# Side-chain swaps in a minibinder for a bacterial STAS domain protein

The target, a bacterial STAS domain-containing protein: MQEFGENITVAKQDEISIIGISNNLGYETADDLREAYNQIEVGKKIVIDLGQVTITTSRGMATLLSIIIEGEEKEQEFCLCNVSEPCLVIIDAMNILEYVEGLEILDNLEEGIAHFS

The starting binder, 66 residues long: PTKEEYAEIQEYNDRHAPEVLYLIWKKQKELEDAGGLSKREILKRVIKFLFEINEAFQKKVLRMLQ

In silico complex, binder last:
């Protein structure tokens, strides 16, 4: 497990990379998220665990969504898990699930991992 | 910006979250009504617009702290 700042972790399990986001998804955490994502190889399956995110900024959500869009060009696949209601409001407002094929929101990390297994 | 400045920027963004949602909706509506763009292209432009809003808020907060 690798750490990026105080709030971002990356764990690898075969073809799956798991990005854990703890606490809020603010300006500093968004930069750490970008750094963590930049180290993930093309073609990987990526689970983003939002289980500790209670507060997010528009910067944090913009960064998350831009990563998901970028990953399509790198043959990466994403799912989100443990998504809180504030995050769901923004995801819903941007119609991201309609625009990104294969993106799923799952209840918890175990289901996220099983989605790619 | 310093850690204190980042905290002020974050607080400003949090206070203005409803405005950001309105601006996103408005931007999506404008792009849809103009026509000629795929759904994916509209999404990319809305994400770019969101970063522009974030930049504008940051500049505004930093000017207020002068």
């Amino acid at each position: 497990m690798q750490e990026f700042g105080e709030n971002i972790t990356v764990a690898k399990q075969d073809e799956i990379s798991i990005i854990g986001i703890s606490n809020n998804l603010g300006y500093e955490t968004a930069d750490d998220l970008r750094e963590a994502y930049n180290q993930i190889e093309v073609g990987k399956k990526i689970v983003i665990d939002l289980g500790q995110v209670t507060i997010t900024t528009s910067r944090g959500m913009a960064t998350l969504l831009s990563i998901i869009i970028e990953g399509e060009e790198k043959e990466q696949e994403f799912c989100l898990c443990n998504v809180s209601e504030p995050c769901l409001v923004i995801i819903d407002a941007m119609n991201i699930l309609e625009y990104v094929e294969g993106l799923e929101i799952l209840d918890n990390l175990e289901e996220g991992i099983a989605h790619f297994s | 910006p310093t850690k204190e400045e980042y905290a002020e920027i974050q607080e400003y963004n949090d206070r203005h979250a409803p405005e950001v949602l309105y601006l996103i909706w408005k931007k999506q509506k404008e792009l849809e009504d103009a026509g000629g763009l795929s759904k994916r292209e509209i999404l990319k432009r809305v994400i770019k617009f969101l970063f522009e809003i974030n930049e504008a808020f940051q500049k505004k907060v930093l000017r207020m702290l002068q």

The site is mostly helical. It includes target Y27, T57 and S58, a largely nonpolar stretch from A62 to I69, the acidic E72 and E73, and a patch around M94 and Y99. Two binder helices lie against it.

All structures and binding effects here are computed, and none is measured. Each design is compared with the working design, the best so far.

## The edges of the site and the surface around target S58

Problem: What does K39R, in binder helix 2, do to predicted affinity?

Solution: It changes little, and K39 stays. Both long, positive side chains rest against target Y99, which may make them interchangeable.

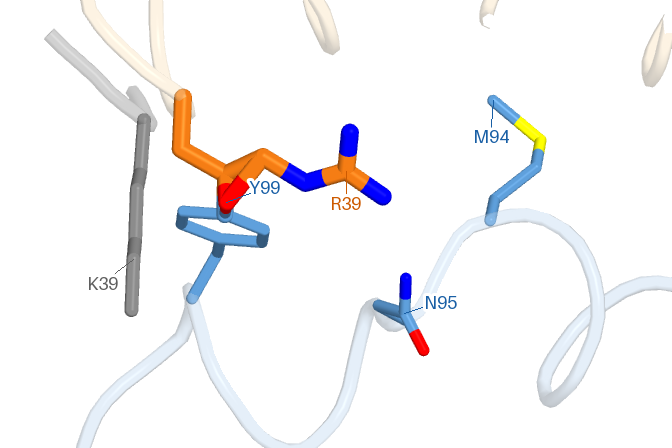
Binder K39R beside target M94, N95 and Y99, with the old side chain gray, the new one orange and target residues blue. Here and below, any dashes link polar atoms that lie close in one sampled model; a bond that most other predictions lack is treated as absent in the text.

Problem: How does N54E, further along helix 2, fare?

Solution: It ranks about the same and is set aside. Asparagine hydrogen-bonds to target S58 and, through its backbone, to Y27. Glutamate loses those bonds but lies against target Y27 and R59, perhaps an even trade.

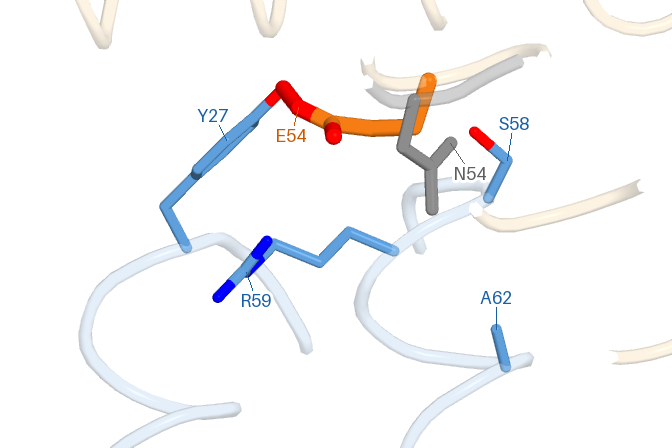
Binder N54E with target Y27, S58, R59 and A62.

Problem: What about K3Y, early in helix 1?

Solution: This swap is expected to hurt, so K3 remains. Lysine forms a salt bridge with target E28, whereas tyrosine cannot be placed reliably. Losing the charge pair is the likely cost.

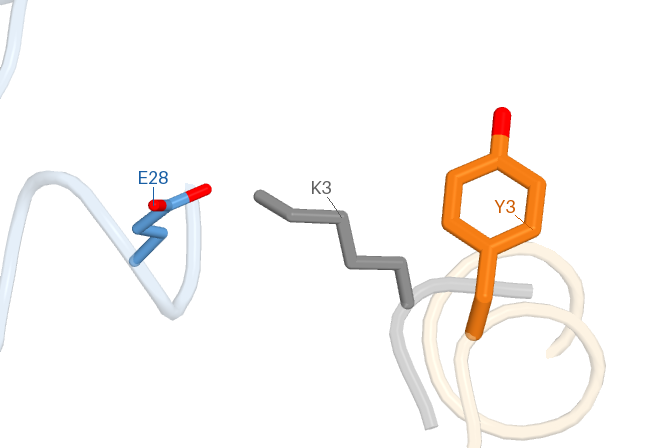
Binder K3Y with target E28.

Problem: Does N13E, in helix 1, change the ranking?

Solution: It ranks better and becomes the working design. Asparagine hydrogen-bonds to target Y27 and S58. Glutamate sits against target T57 and S58, bonding to both the side chain and backbone of S58. That serine begins a helix, where exposed backbone NH groups plausibly welcome a negative charge.

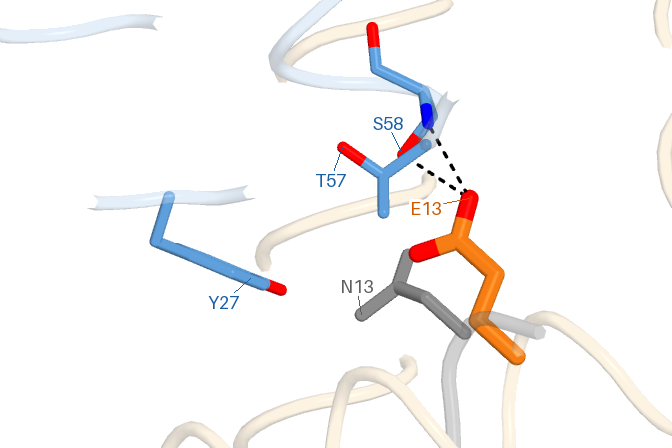
Binder N13E with target Y27, T57 and S58.

Problem: What follows from reversing that charge with E13K?

Solution: Predicted affinity decreases sharply, and E13 stays. Glutamate's bonds to target S58 give way to a lysine with no well-defined position. Lysine's side chain cannot accept hydrogen bonds, which probably matters here.

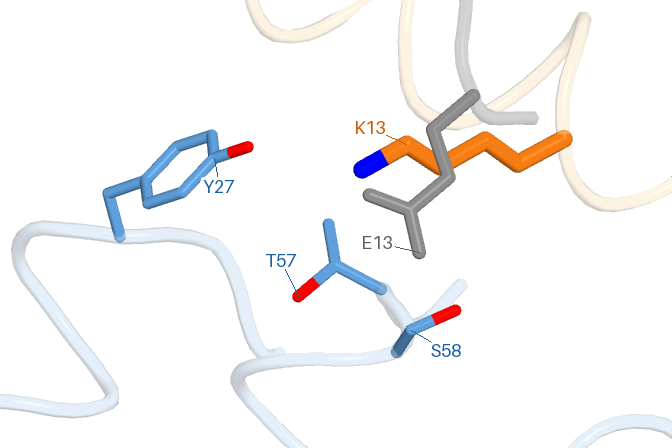
Binder E13K with target Y27, T57 and S58.

Problem: How does an alanine in helix 2, F51A, compare?

Solution: It is expected to be a weaker binder, so F51 is retained. The ring covers target A62, which alanine only grazes, and binder I24 and Q28 lose contact with target M94. Less buried nonpolar surface may explain the decline.

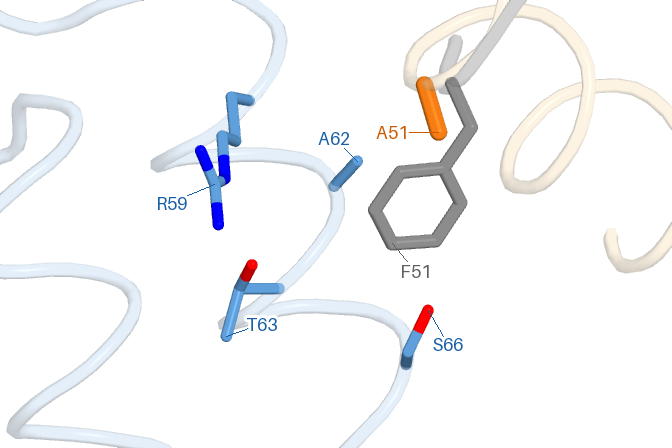
Binder F51A with target R59, A62, T63 and S66.

Problem: And an alanine one turn along, N54A?

Solution: Predicted affinity increases greatly, and the working design now carries N13E/N54A. Asparagine hydrogen-bonds to target Y27 and touches Y27 and R59. Alanine nestles against target Y27, S58 and R59, with its backbone bonding to the first two. Since glutamate brings no gain here, small size may be what lets the helix settle closer.

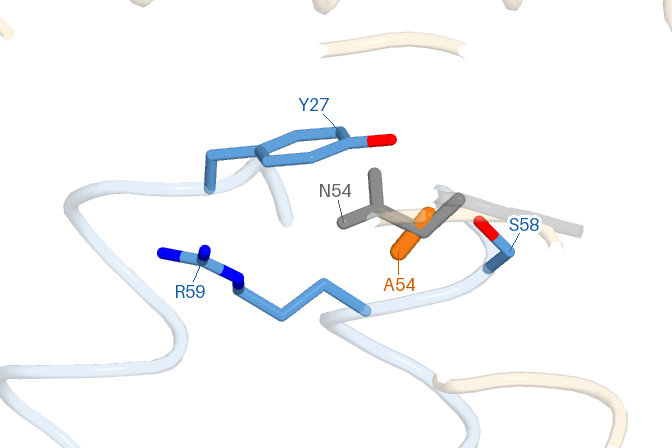
Binder N54A with target Y27, S58 and R59.

## Along the target helix from S58 to E73

Problem: Where does K44Y, in helix 2, rank?

Solution: About level with the working design, which keeps K44. Lysine touches target I69 and pairs with E73, while tyrosine makes no lasting contact. The contacts do not explain why that loss is tolerated.

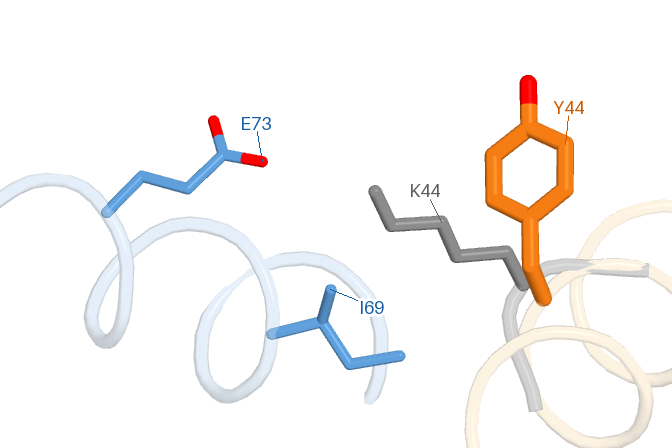
Binder K44Y with target I69 and E73.

Problem: What happens when acid becomes amide in helix 1, with E13Q?

Solution: The design ranks far worse and is dropped. Glutamine still meets target T57 and bonds to the S58 side chain, but lacks the bonds glutamate now makes to target Y27 and the S58 backbone. With asparagine and lysine also trailing glutamate, the charged carboxylate appears to matter beyond length alone.

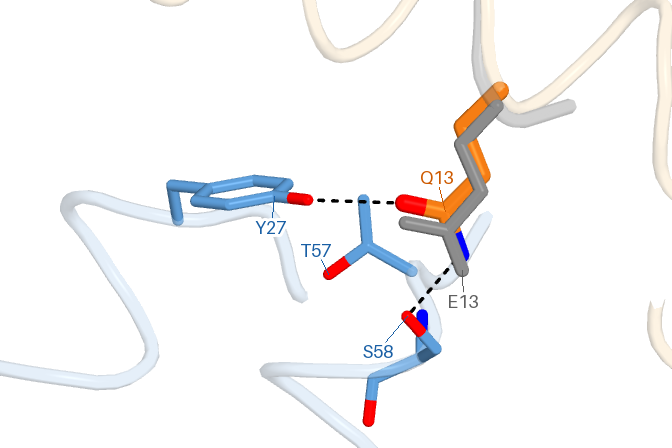
Binder E13Q with target Y27, T57 and S58.

Problem: What is the effect of I47W, midway along helix 2?

Solution: It is expected to hurt badly, so I47 stays. Both residues contact target A62, L65, S66 and I69, and tryptophan adds a hydrogen bond to the A62 backbone. Those contacts do not account for the drop, though the bulky ring may crowd the helices.

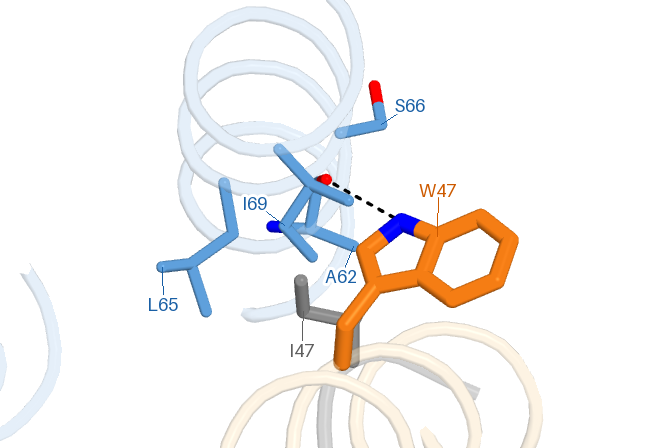
Binder I47W with target A62, L65, S66 and I69.

## Around target Y27

Problem: Does F57I, late in helix 2, make a difference?

Solution: Predicted affinity holds roughly steady, and F57 remains. Phenylalanine only brushes target Y27, and isoleucine brushes Y27 and S58, suggesting a peripheral position.

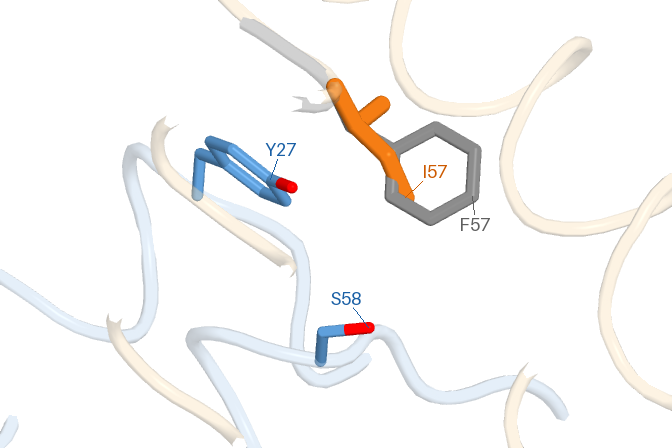
Binder F57I with target Y27 and S58.

Problem: How about I9V, in helix 1?

Solution: This design ranks worse, so I9 is kept. Both side chains lean on target Y27, leaving no obvious lost contact. Valine, one carbon smaller, may cover less of the ring.

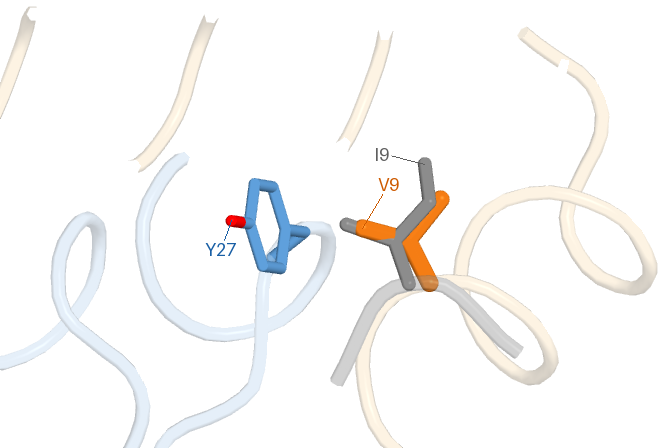
Binder I9V with target Y27.

## The surface spanning target I69, M94 and Y99

Problem: What comes of E32I, in helix 1?

Solution: The ranking hardly moves, and E32 stays. Glutamate's hydrogen bond to target Y99 gives way to a glancing contact, so that bond seems to contribute little.

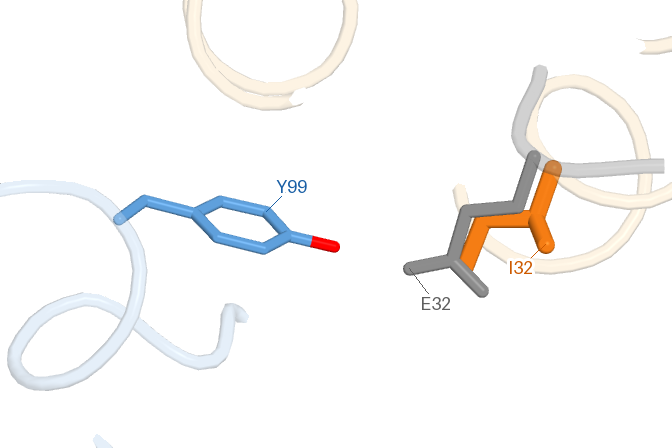
Binder E32I with target Y99.

Problem: How does removing a helix 2 charge with R40L turn out?

Solution: It is expected to bind about as well, and R40 is retained. Leucine preserves the contact with target I69 but gives up the salt bridge to E72. Exposure to water may make that pair worth little.

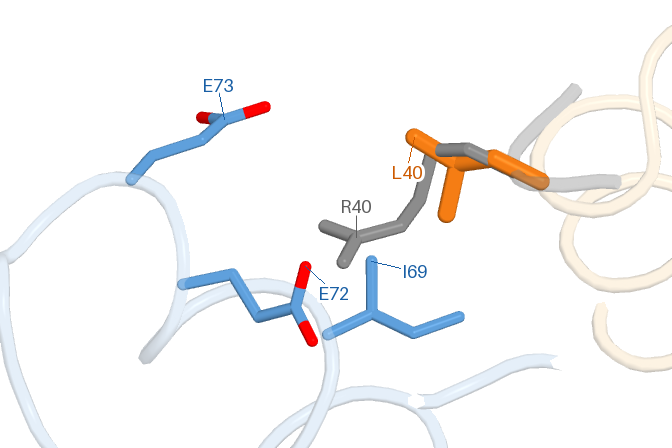
Binder R40L with target I69, E72 and E73.

Problem: What does V46L, in helix 2, bring?

Solution: No clear change in rank, so V46 stays. Valine skims target M94, while the longer leucine reaches target Y99, apparently without net benefit.

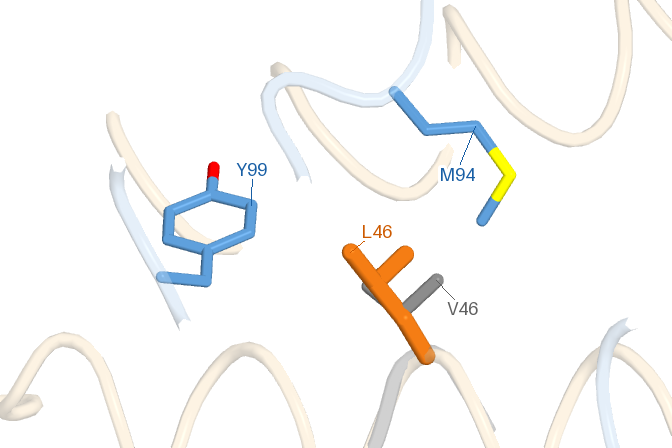
Binder V46L with target M94 and Y99.

Problem: And L50M, a turn further along?

Solution: The swap is expected to help and joins the working design. Leucine contacts target S58, M61, A62 and M94. Methionine keeps all but S58, while binder Q10 picks up target I55. The contacts give no clear cause, but a flexible, unbranched chain may fit better between the target's methionines.

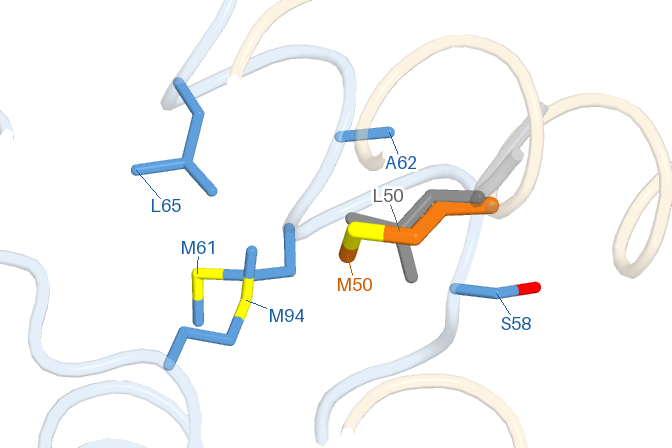
Binder L50M with target S58, M61, A62, L65 and M94.

## The whole interface

The best design overall carries N13E/N54A/L50M: PTKEEYAEIQEYEDRHAPEVLYLIWKKQKELEDAGGLSKREILKRVIKFMFEIAEAFQKKVLRMLQ

It ranks far better than the start, and its interface is modelled with confidence.

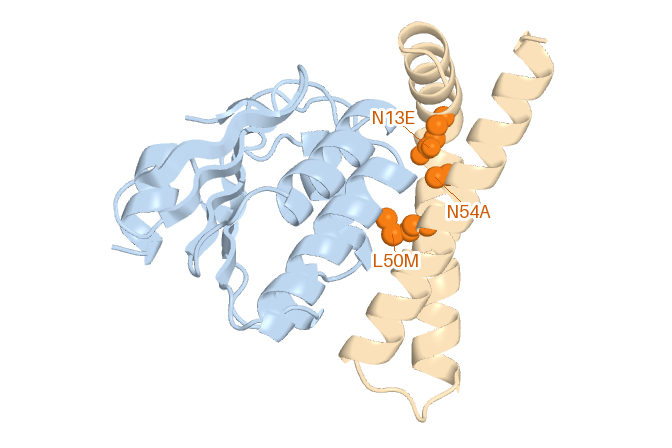
The final complex, with the target pale blue, the binder pale orange and side chains that differ from the start as orange spheres.

Around target S58 and Y27, the predictions favor glutamate at binder position 13 to accept hydrogen bonds, and a small alanine at 54. They favor well-fitted nonpolar side chains nearby: binder I9 on target Y27, binder I47 and F51 around target A62, and binder M50 against target M61 and M94. Binder K3 is preferred to tyrosine opposite target E28.

Binder positions 32, 39, 40, 44, 46 and 57 each tolerate the one alternative tried. In the binder, the predictions argue against an amide or lysine at 13, tryptophan at 47, and trimming I9 to valine or F51 to alanine.